The target is the CP4-like integrase from Halomonas sp. BC04.

Target sequence: MPPPKKGGMNGGTTTCFPFGALMSHRQTNKLTATAVRNAKSRVRTFRLADGGGLYLEVTPSGGKYWRLKYRFHGKEKRLAIGVYGSKDGDVSLAQARDERDKANKLLAQGSDPSTVK

Starting nanobody (VHH), numbered sequentially along the chain: QVQLVESGGGLVQPGGSLRLSCAASGFVLSNFDTYWVRQAPGKGPEWLSHMDYESGTTKYTDSVKGRFTISRDNAKNTLYLQMNSLKPDDTAVYYCVARFYNVPGIVYWGQGTQVTVSS

Computed backbone of the complex, before any changes:
Amino acid sequence: MPPPKKGGMNGGTTTCFPFGALMSHRQTNKLTATAVRNAKSRVRTFRLADGGGLYLEVTPSGGKYWRLKYRFHGKEKRLAIGVYGSKDGDVSLAQARDERDKANKLLAQGSDPSTVK
Amino acid sequence: QVQLVESGGGLVQPGGSLRLSCAASGFVLSNFDTYWVRQAPGKGPEWLSHMDYESGTTKYTDSVKGRFTISRDNAKNTLYLQMNSLKPDDTAVYYCVARFYNVPGIVYWGQGTQVTVSS
Repeated sequence: MPPPKKGGMNGGTTTCFPFGALMSHRQTNKLTATAVRNAKSRVRTFRLADGGGLYLEVTPSGGKYWRLKYRFHGKEKRLAIGVYGSKDGDVSLAQARDERDKANKLLAQGSDPSTVK
Repeated sequence: QVQLVESGGGLVQPGGSLRLSCAASGFVLSNFDTYWVRQAPGKGPEWLSHMDYESGTTKYTDSVKGRFTISRDNAKNTLYLQMNSLKPDDTAVYYCVARFYNVPGIVYWGQGTQVTVSS
């Protein structure tokens, strides 16, 4: 049986690691359902980060797409997760987070999530 | 299966040196922020050193700065802690910790290795 994990360094959705680790860029679940639903298109495509590489991409036409930014073998890559929405086949915030977490587990184990079927 | 295995602990006299190893399997260590942490009996964990996954920049707590050196060999997928000028107060179980760069929830701990510094 492994030893107990040390201390309260892993409280809530934010994990605090010492030595000045940049905790804000490593936080997850930054978006709210309301923020995602109410995001309005702009003249140019923009992105709203949820953390862990997950972001919502909002196009000028008003389309909202979940994508995952990650690194694999020293190269930055992006995974298309799906279209935001509540209809069958659309991807909710919660579903996008599940896909992010699955992808990050594969990445941590050395697999490229873009090639796993 | 994911695993971190520390080795190199043992009994050493004050002023001595010891090199701890932490072999990673099932994941690529260079994608993780890495740490050495120790816990002495009756005390909370003390985070000793950090190596940034991307830059390789190292940082140390004051109690070990100048005496301990964290390093990583990517080809061997192994993290090291070189410990010099050891003191009785360094007696503890030493753990390596790896945290995946992208999310805080993917964290791996080794089983720990005992270091005892006494005459």

Every structure and binding outcome here is a computer prediction, not a measurement.

Trial 1. The binder's Phe27, in CDR1, only grazes the target's Ala108 and Gln109. Should we expect F27S to boost binding?

Prediction: Yes, a boost is likely. Ser27 hydrogen-bonds to the backbone of target Ala108, which suggests that a small polar side chain suits this helix end better than a bulky ring. Elsewhere, binder Val2 now rests against target Gln109, and binder Tyr53 against target Arg26. This design becomes the current lead.

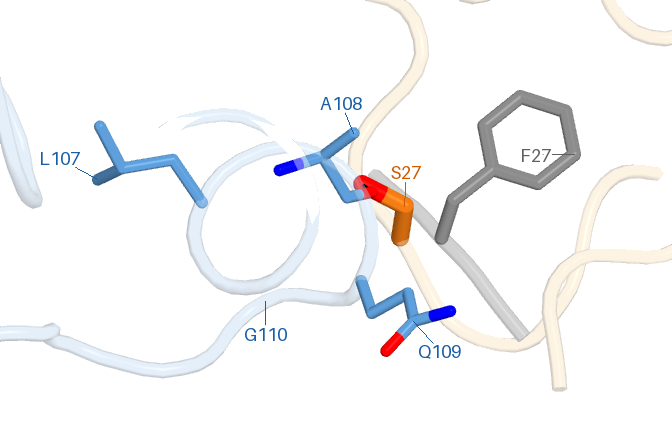
F27S beside target Leu107, Ala108, Gln109 and Gly110, with the old side chain in gray, the new one in orange and the target's residues in blue. Throughout, dashed lines are the polar contacts of just the one model drawn; some don't hold up in repeat predictions, and the text doesn't count them.

Trial 2. The binder's Val28, also in CDR1, makes no lasting contact with the target. Is V28T bad news for binding?

Prediction: No, it is neither good nor bad. Thr28 does not engage the target either, so its hydroxyl probably has nothing to add. The current lead keeps Val28.

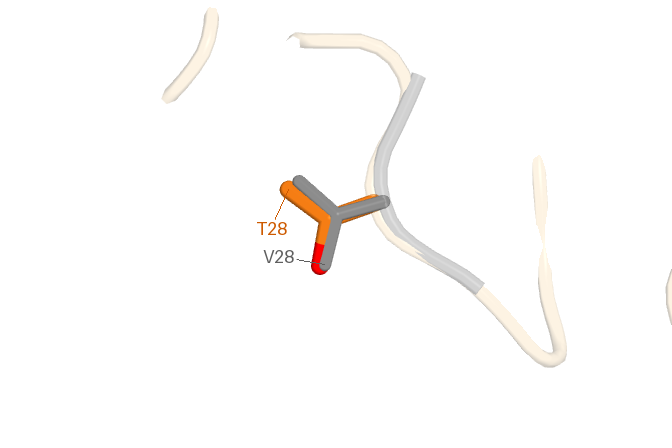
V28T, with no target residue near enough to be drawn.

Trial 3. The binder's Ile106, in CDR3, lies against Asn104, Lys105 and Ala108 on a target helix. How does I106V affect the favourability of binding?

Prediction: It goes down sharply. No reliable bound arrangement emerges, so there are no new contacts to inspect. Valine is just one carbon smaller, which hints that the full reach of isoleucine is needed to fit against the helix. Ile106 stays.

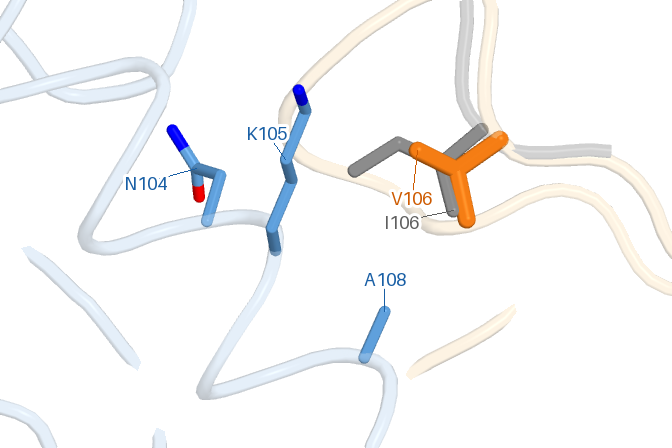
I106V beside target Asn104, Lys105 and Ala108.

Trial 4. The binder's Phe100, in CDR3, sits against Asn104, Leu107 and Ala108 of the same target helix. Should we expect F100I to strengthen binding?

Prediction: No, expect a steep decline. The binder can no longer be placed on the target with confidence. Isoleucine is still hydrophobic, so the size or flat shape of the ring is probably what matters. Phe100 stays.

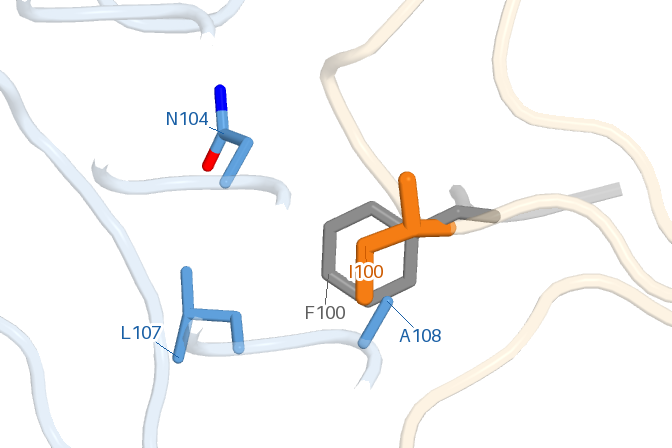
F100I beside target Asn104, Leu107 and Ala108.

Trial 5. The binder's Asn102, in CDR3, nestles against target Gly52 and Asn104, hydrogen-bonding to the glycine's backbone and to the asparagine. Is N102Q bad news for binding?

Prediction: No, it is good news. Gln102 keeps those contacts and adds hydrogen bonds to the backbone of target Gly53 and Lys69. The extra methylene appears to bring the same amide within reach of more partners. N102Q joins F27S in the current lead.

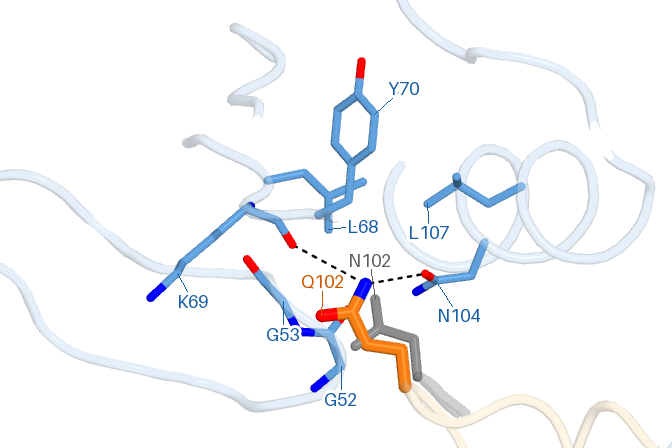
N102Q among target residues including Gly52, Gly53, Lys69 and Asn104.

Trial 6. The binder's Pro104, in CDR3, just brushes target Arg26. How is the favourability of binding affected by P104Q?

Prediction: It is essentially unaffected. Gln104 leans on target Leu22 instead, perhaps exchanging one minor contact for another. The current lead keeps Pro104.

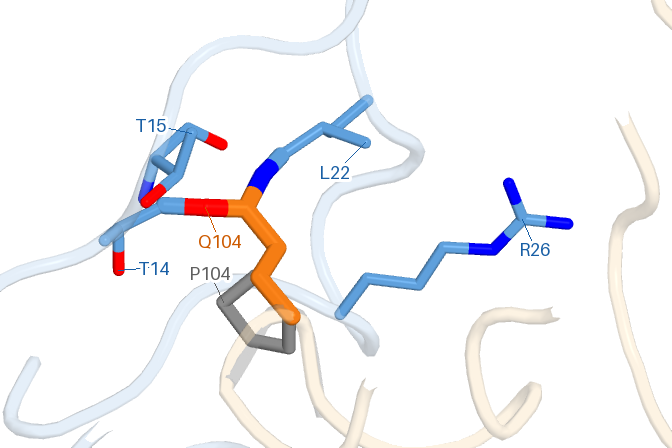
P104Q with target Thr14, Thr15, Leu22 and Arg26.

Trial 7. The binder's Ser27 hydrogen-bonds to the backbone of target Ala108. Is S27R likely to boost binding?

Prediction: No, expect a decline. Arg27 finds no stable partner, and the binder settles differently, bringing its Val103 against target Gly52. Arginine can donate hydrogen bonds, but it is probably too long to make the close one that serine does. Ser27 stays.

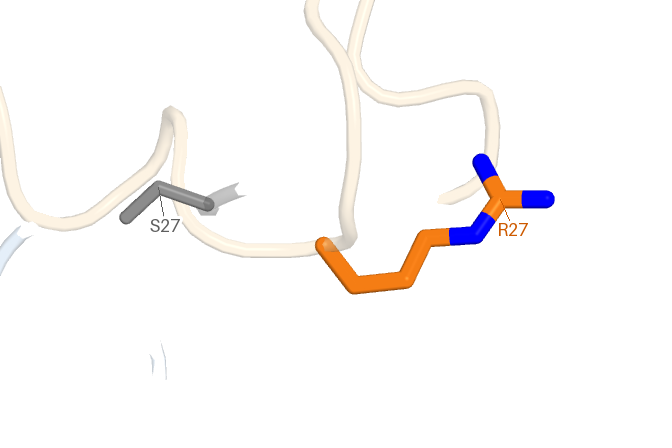
S27R, with the old binder overlaid on the new pose and no target residue close enough to be drawn.

Trial 8. The binder's Ile106 presents a hydrocarbon side chain to target Asn104, Lys105 and Ala108. Would I106D be bad news for binding?

Prediction: Yes, very bad news. Asp106 makes only glancing contact with target Met9 and Ala108. The binder shifts, and its Ser27 loses the hydrogen bond to target Ala108. A short, charged side chain is costly to remove from water and probably cannot replace isoleucine's close fit. Ile106 stays.

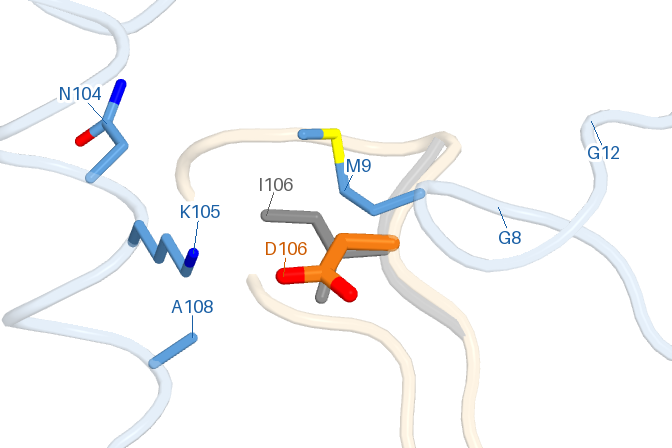
I106D with target residues including Met9, Asn104, Lys105 and Ala108.

Trial 9. In CDR1, the hydroxyl of the binder's Ser27 meets the backbone of target Ala108. What does S27L do to the favourability of binding?

Prediction: It goes down. Leu27 only skims target Ala108, and its side chain cannot form a hydrogen bond. Phenylalanine, arginine and leucine all lack that bond and all trail serine, which points to it as the source of serine's advantage. Ser27 stays.

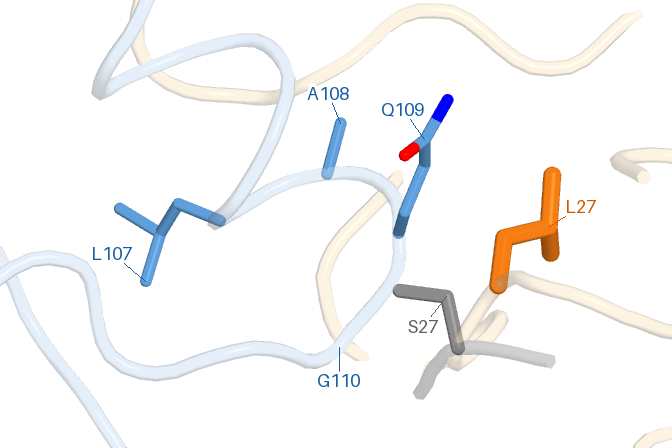
S27L beside target Leu107, Ala108, Gln109 and Gly110.

Trial 10. The ring of the binder's Phe100 covers target Asn104, Leu107 and Ala108. Should we expect a boost in binding from F100T?

Prediction: No, expect a large decline. As with isoleucine here, no dependable model of the complex results. Both replacements are smaller and branch near the backbone, so it seems that neither can supply the ring's broad surface. Phe100 stays.

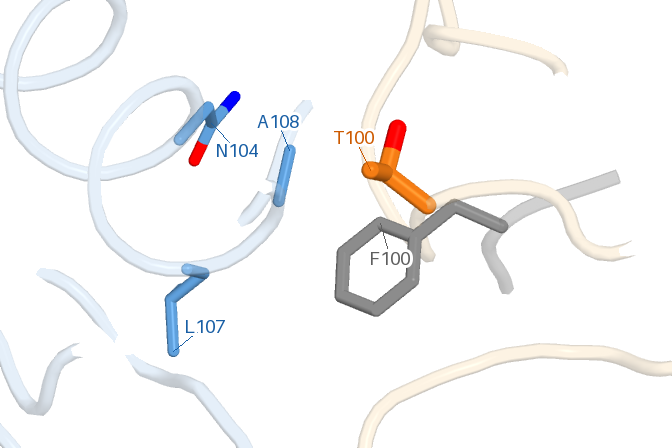
F100T beside target Asn104, Leu107 and Ala108.

Trial 11. The binder's Gln102 hydrogen-bonds to target Asn104 and to the backbone of target Gly52, Gly53 and Lys69. Is Q102M bad news for binding?

Prediction: Yes, it is very bad news. Met102 still fits against target Gly52 and Asn104, but the hydrogen bonds are gone. Methionine is close to glutamine in size, so this site appears to need the polar amide as well as the length. Gln102 stays.

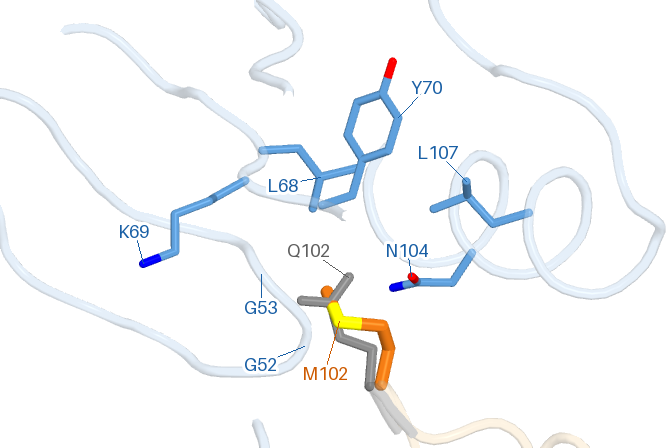
Q102M among target residues including Gly52, Gly53, Lys69 and Asn104.

Trial 12. The binder's Tyr101, in CDR3, hydrogen-bonds to the backbone of Arg71 on a target strand. How does Y101F affect the favourability of binding?

Prediction: It goes down. Phe101 loses that bond and only grazes target Arg26. The binder moves, its Val103 meeting target Thr28 and its Gln102 losing the bond to the backbone of target Lys69. Only a hydroxyl is removed, so that group probably helps hold the loop in place. Tyr101 stays.

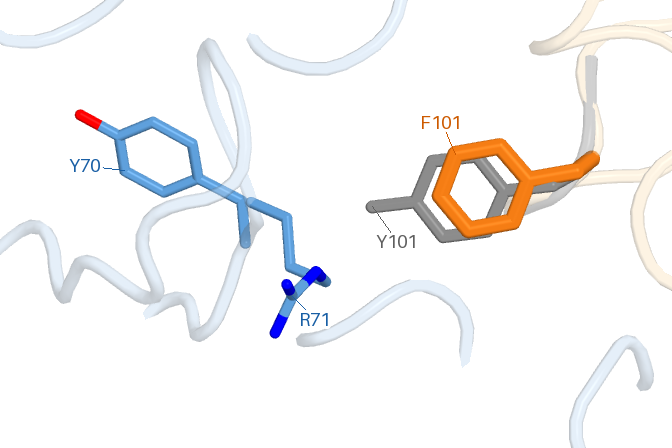
Y101F beside target Tyr70 and Arg71.

Trial 13. The binder's Tyr101 reaches the backbone of target Arg71 with its hydroxyl. Should we expect Y101W to improve binding?

Prediction: No, expect a decline. Trp101 makes just a faint contact with target Arg26, while Gln39 in the binder's framework picks up target Pro4. Tryptophan has a hydrogen-bond donor in its ring, but apparently in the wrong place to stand in for the hydroxyl. Tyr101 stays.

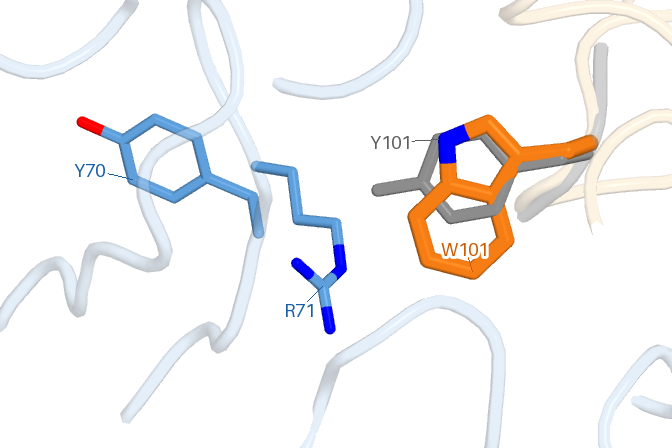
Y101W beside target Tyr70 and Arg71.

Trial 14. The binder's Tyr101 links CDR3 to the backbone of target Arg71. Would Y101Q be bad news for binding?

Prediction: Yes, it is bad news. Gln101 also misses that backbone and merely brushes target Arg26. Polarity alone seems insufficient: the bond probably depends on a hydroxyl held at the tip of a long, rigid side chain. Tyr101 stays.

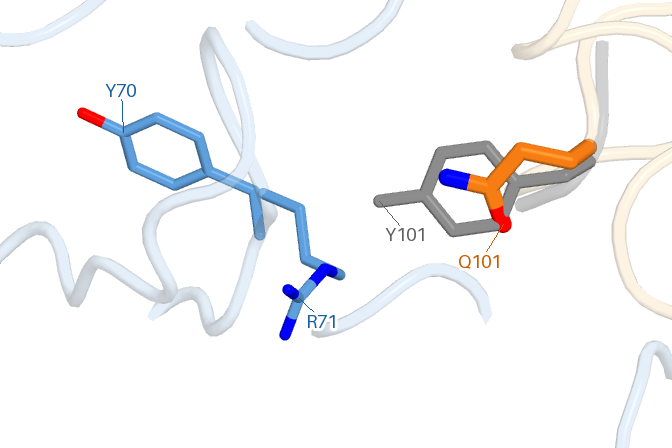
Y101Q beside target Tyr70 and Arg71.

Trial 15. The binder's Tyr53, in CDR2, rests against target Arg26. How is the favourability of binding affected by Y53K?

Prediction: It goes down. Lys53 gives up that contact and puts a positive charge near target Arg71. Repulsion and the loss of the ring's packing may both contribute. Tyr53 stays.

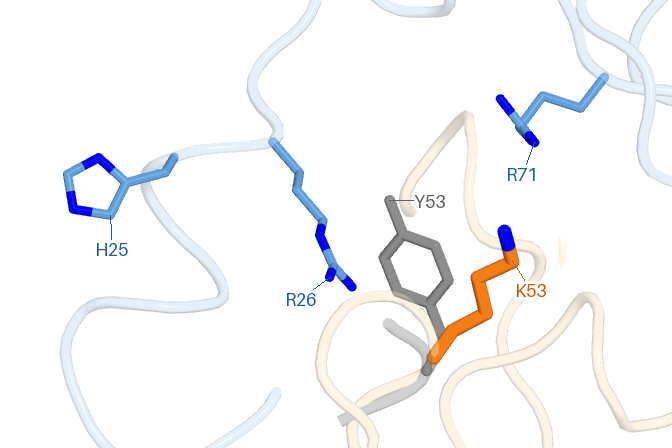
Y53K with target His25, Arg26 and Arg71.

Trial 16. The binder's Lys59, in CDR2, lies against Phe19 in a target loop. Is K59H likely to boost binding?

Prediction: No, expect no real change. His59 lies against the same target residue, which suggests that either side chain offers it an adequate surface. The current lead keeps Lys59.

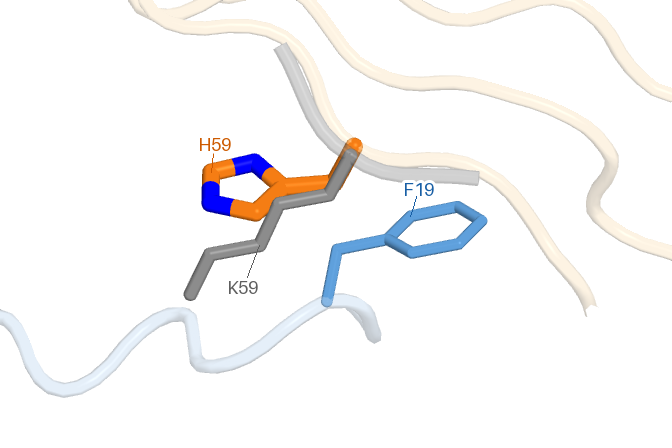
K59H beside target Phe19.

Trial 17. The binder's Arg99, in CDR3, touches target Phe17 and sits near the similarly charged target Arg26. Is R99E bad news for binding?

Prediction: No, it is good news. Glu99 lies against target Arg26, forming a salt bridge with its side chain and a hydrogen bond with its backbone. The binder repositions: its Phe100 backbone also bonds to target Arg26, its Tyr53 moves from that arginine to target His25, and its Val103 meets target Gly52. Binder Asp52 loses its own salt bridge to target Arg26, but turning repulsion into attraction probably outweighs the loss. R99E enters the current lead.

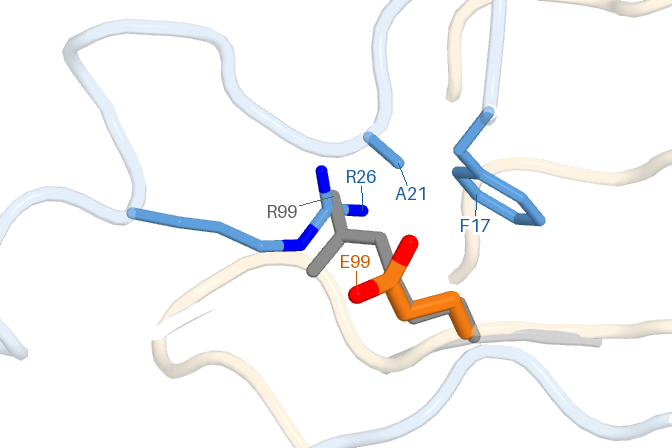
R99E with target Phe17, Ala21 and Arg26.

The best design overall is F27S+N102Q+R99E. It is predicted to bind far better than the starting nanobody, and its interface is modelled with confidence.

Final sequence: QVQLVESGGGLVQPGGSLRLSCAASGSVLSNFDTYWVRQAPGKGPEWLSHMDYESGTTKYTDSVKGRFTISRDNAKNTLYLQMNSLKPDDTAVYYCVAEFYQVPGIVYWGQGTQVTVSS

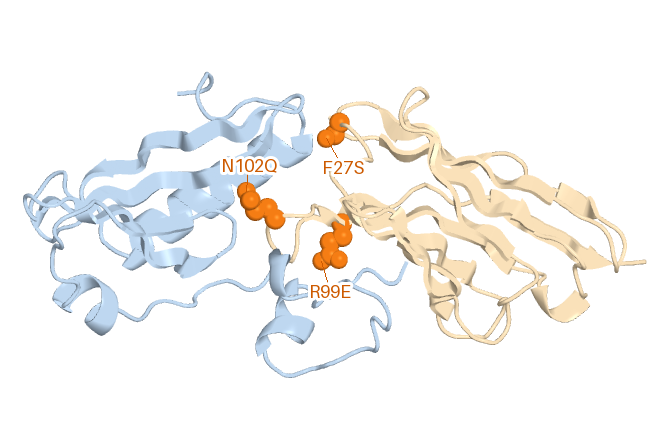
The whole final complex, with the target in pale blue, the binder in pale orange and the side chains changed by F27S+N102Q+R99E as orange spheres.

Against this target, the predictions favor a binder whose CDR3 combines close hydrophobic packing with well-placed polar groups. On the target helix spanning Asn104 to Ala108, they favor a phenylalanine ring at binder position 100 and isoleucine at 106. They also reward side chains of the right length to hydrogen-bond to the target's backbone: binder Gln102 to target Gly52 and Lys69, binder Tyr101 to target Arg71 and, from CDR1, binder Ser27 to target Ala108. Facing target Arg26, they favor an acidic side chain at binder position 99, which joins binder Asp33 in pairing with that charge.

The binder's aromatic Tyr35, Trp47 and His50 cover the target loop from Phe17 to Phe19 in the model, though no trial tests them. Binder positions 28, 59 and 104 each tolerate the one mutation tried. The predictions disfavor positive charge at binder positions 53 and 99, near the target's arginines, as well as bulky residues at 27 and replacements for the tyrosine at 101. The largest predicted losses come from shrinking the hydrophobic side chains at 100 or 106, putting an acid at 106, or removing the amide at 102.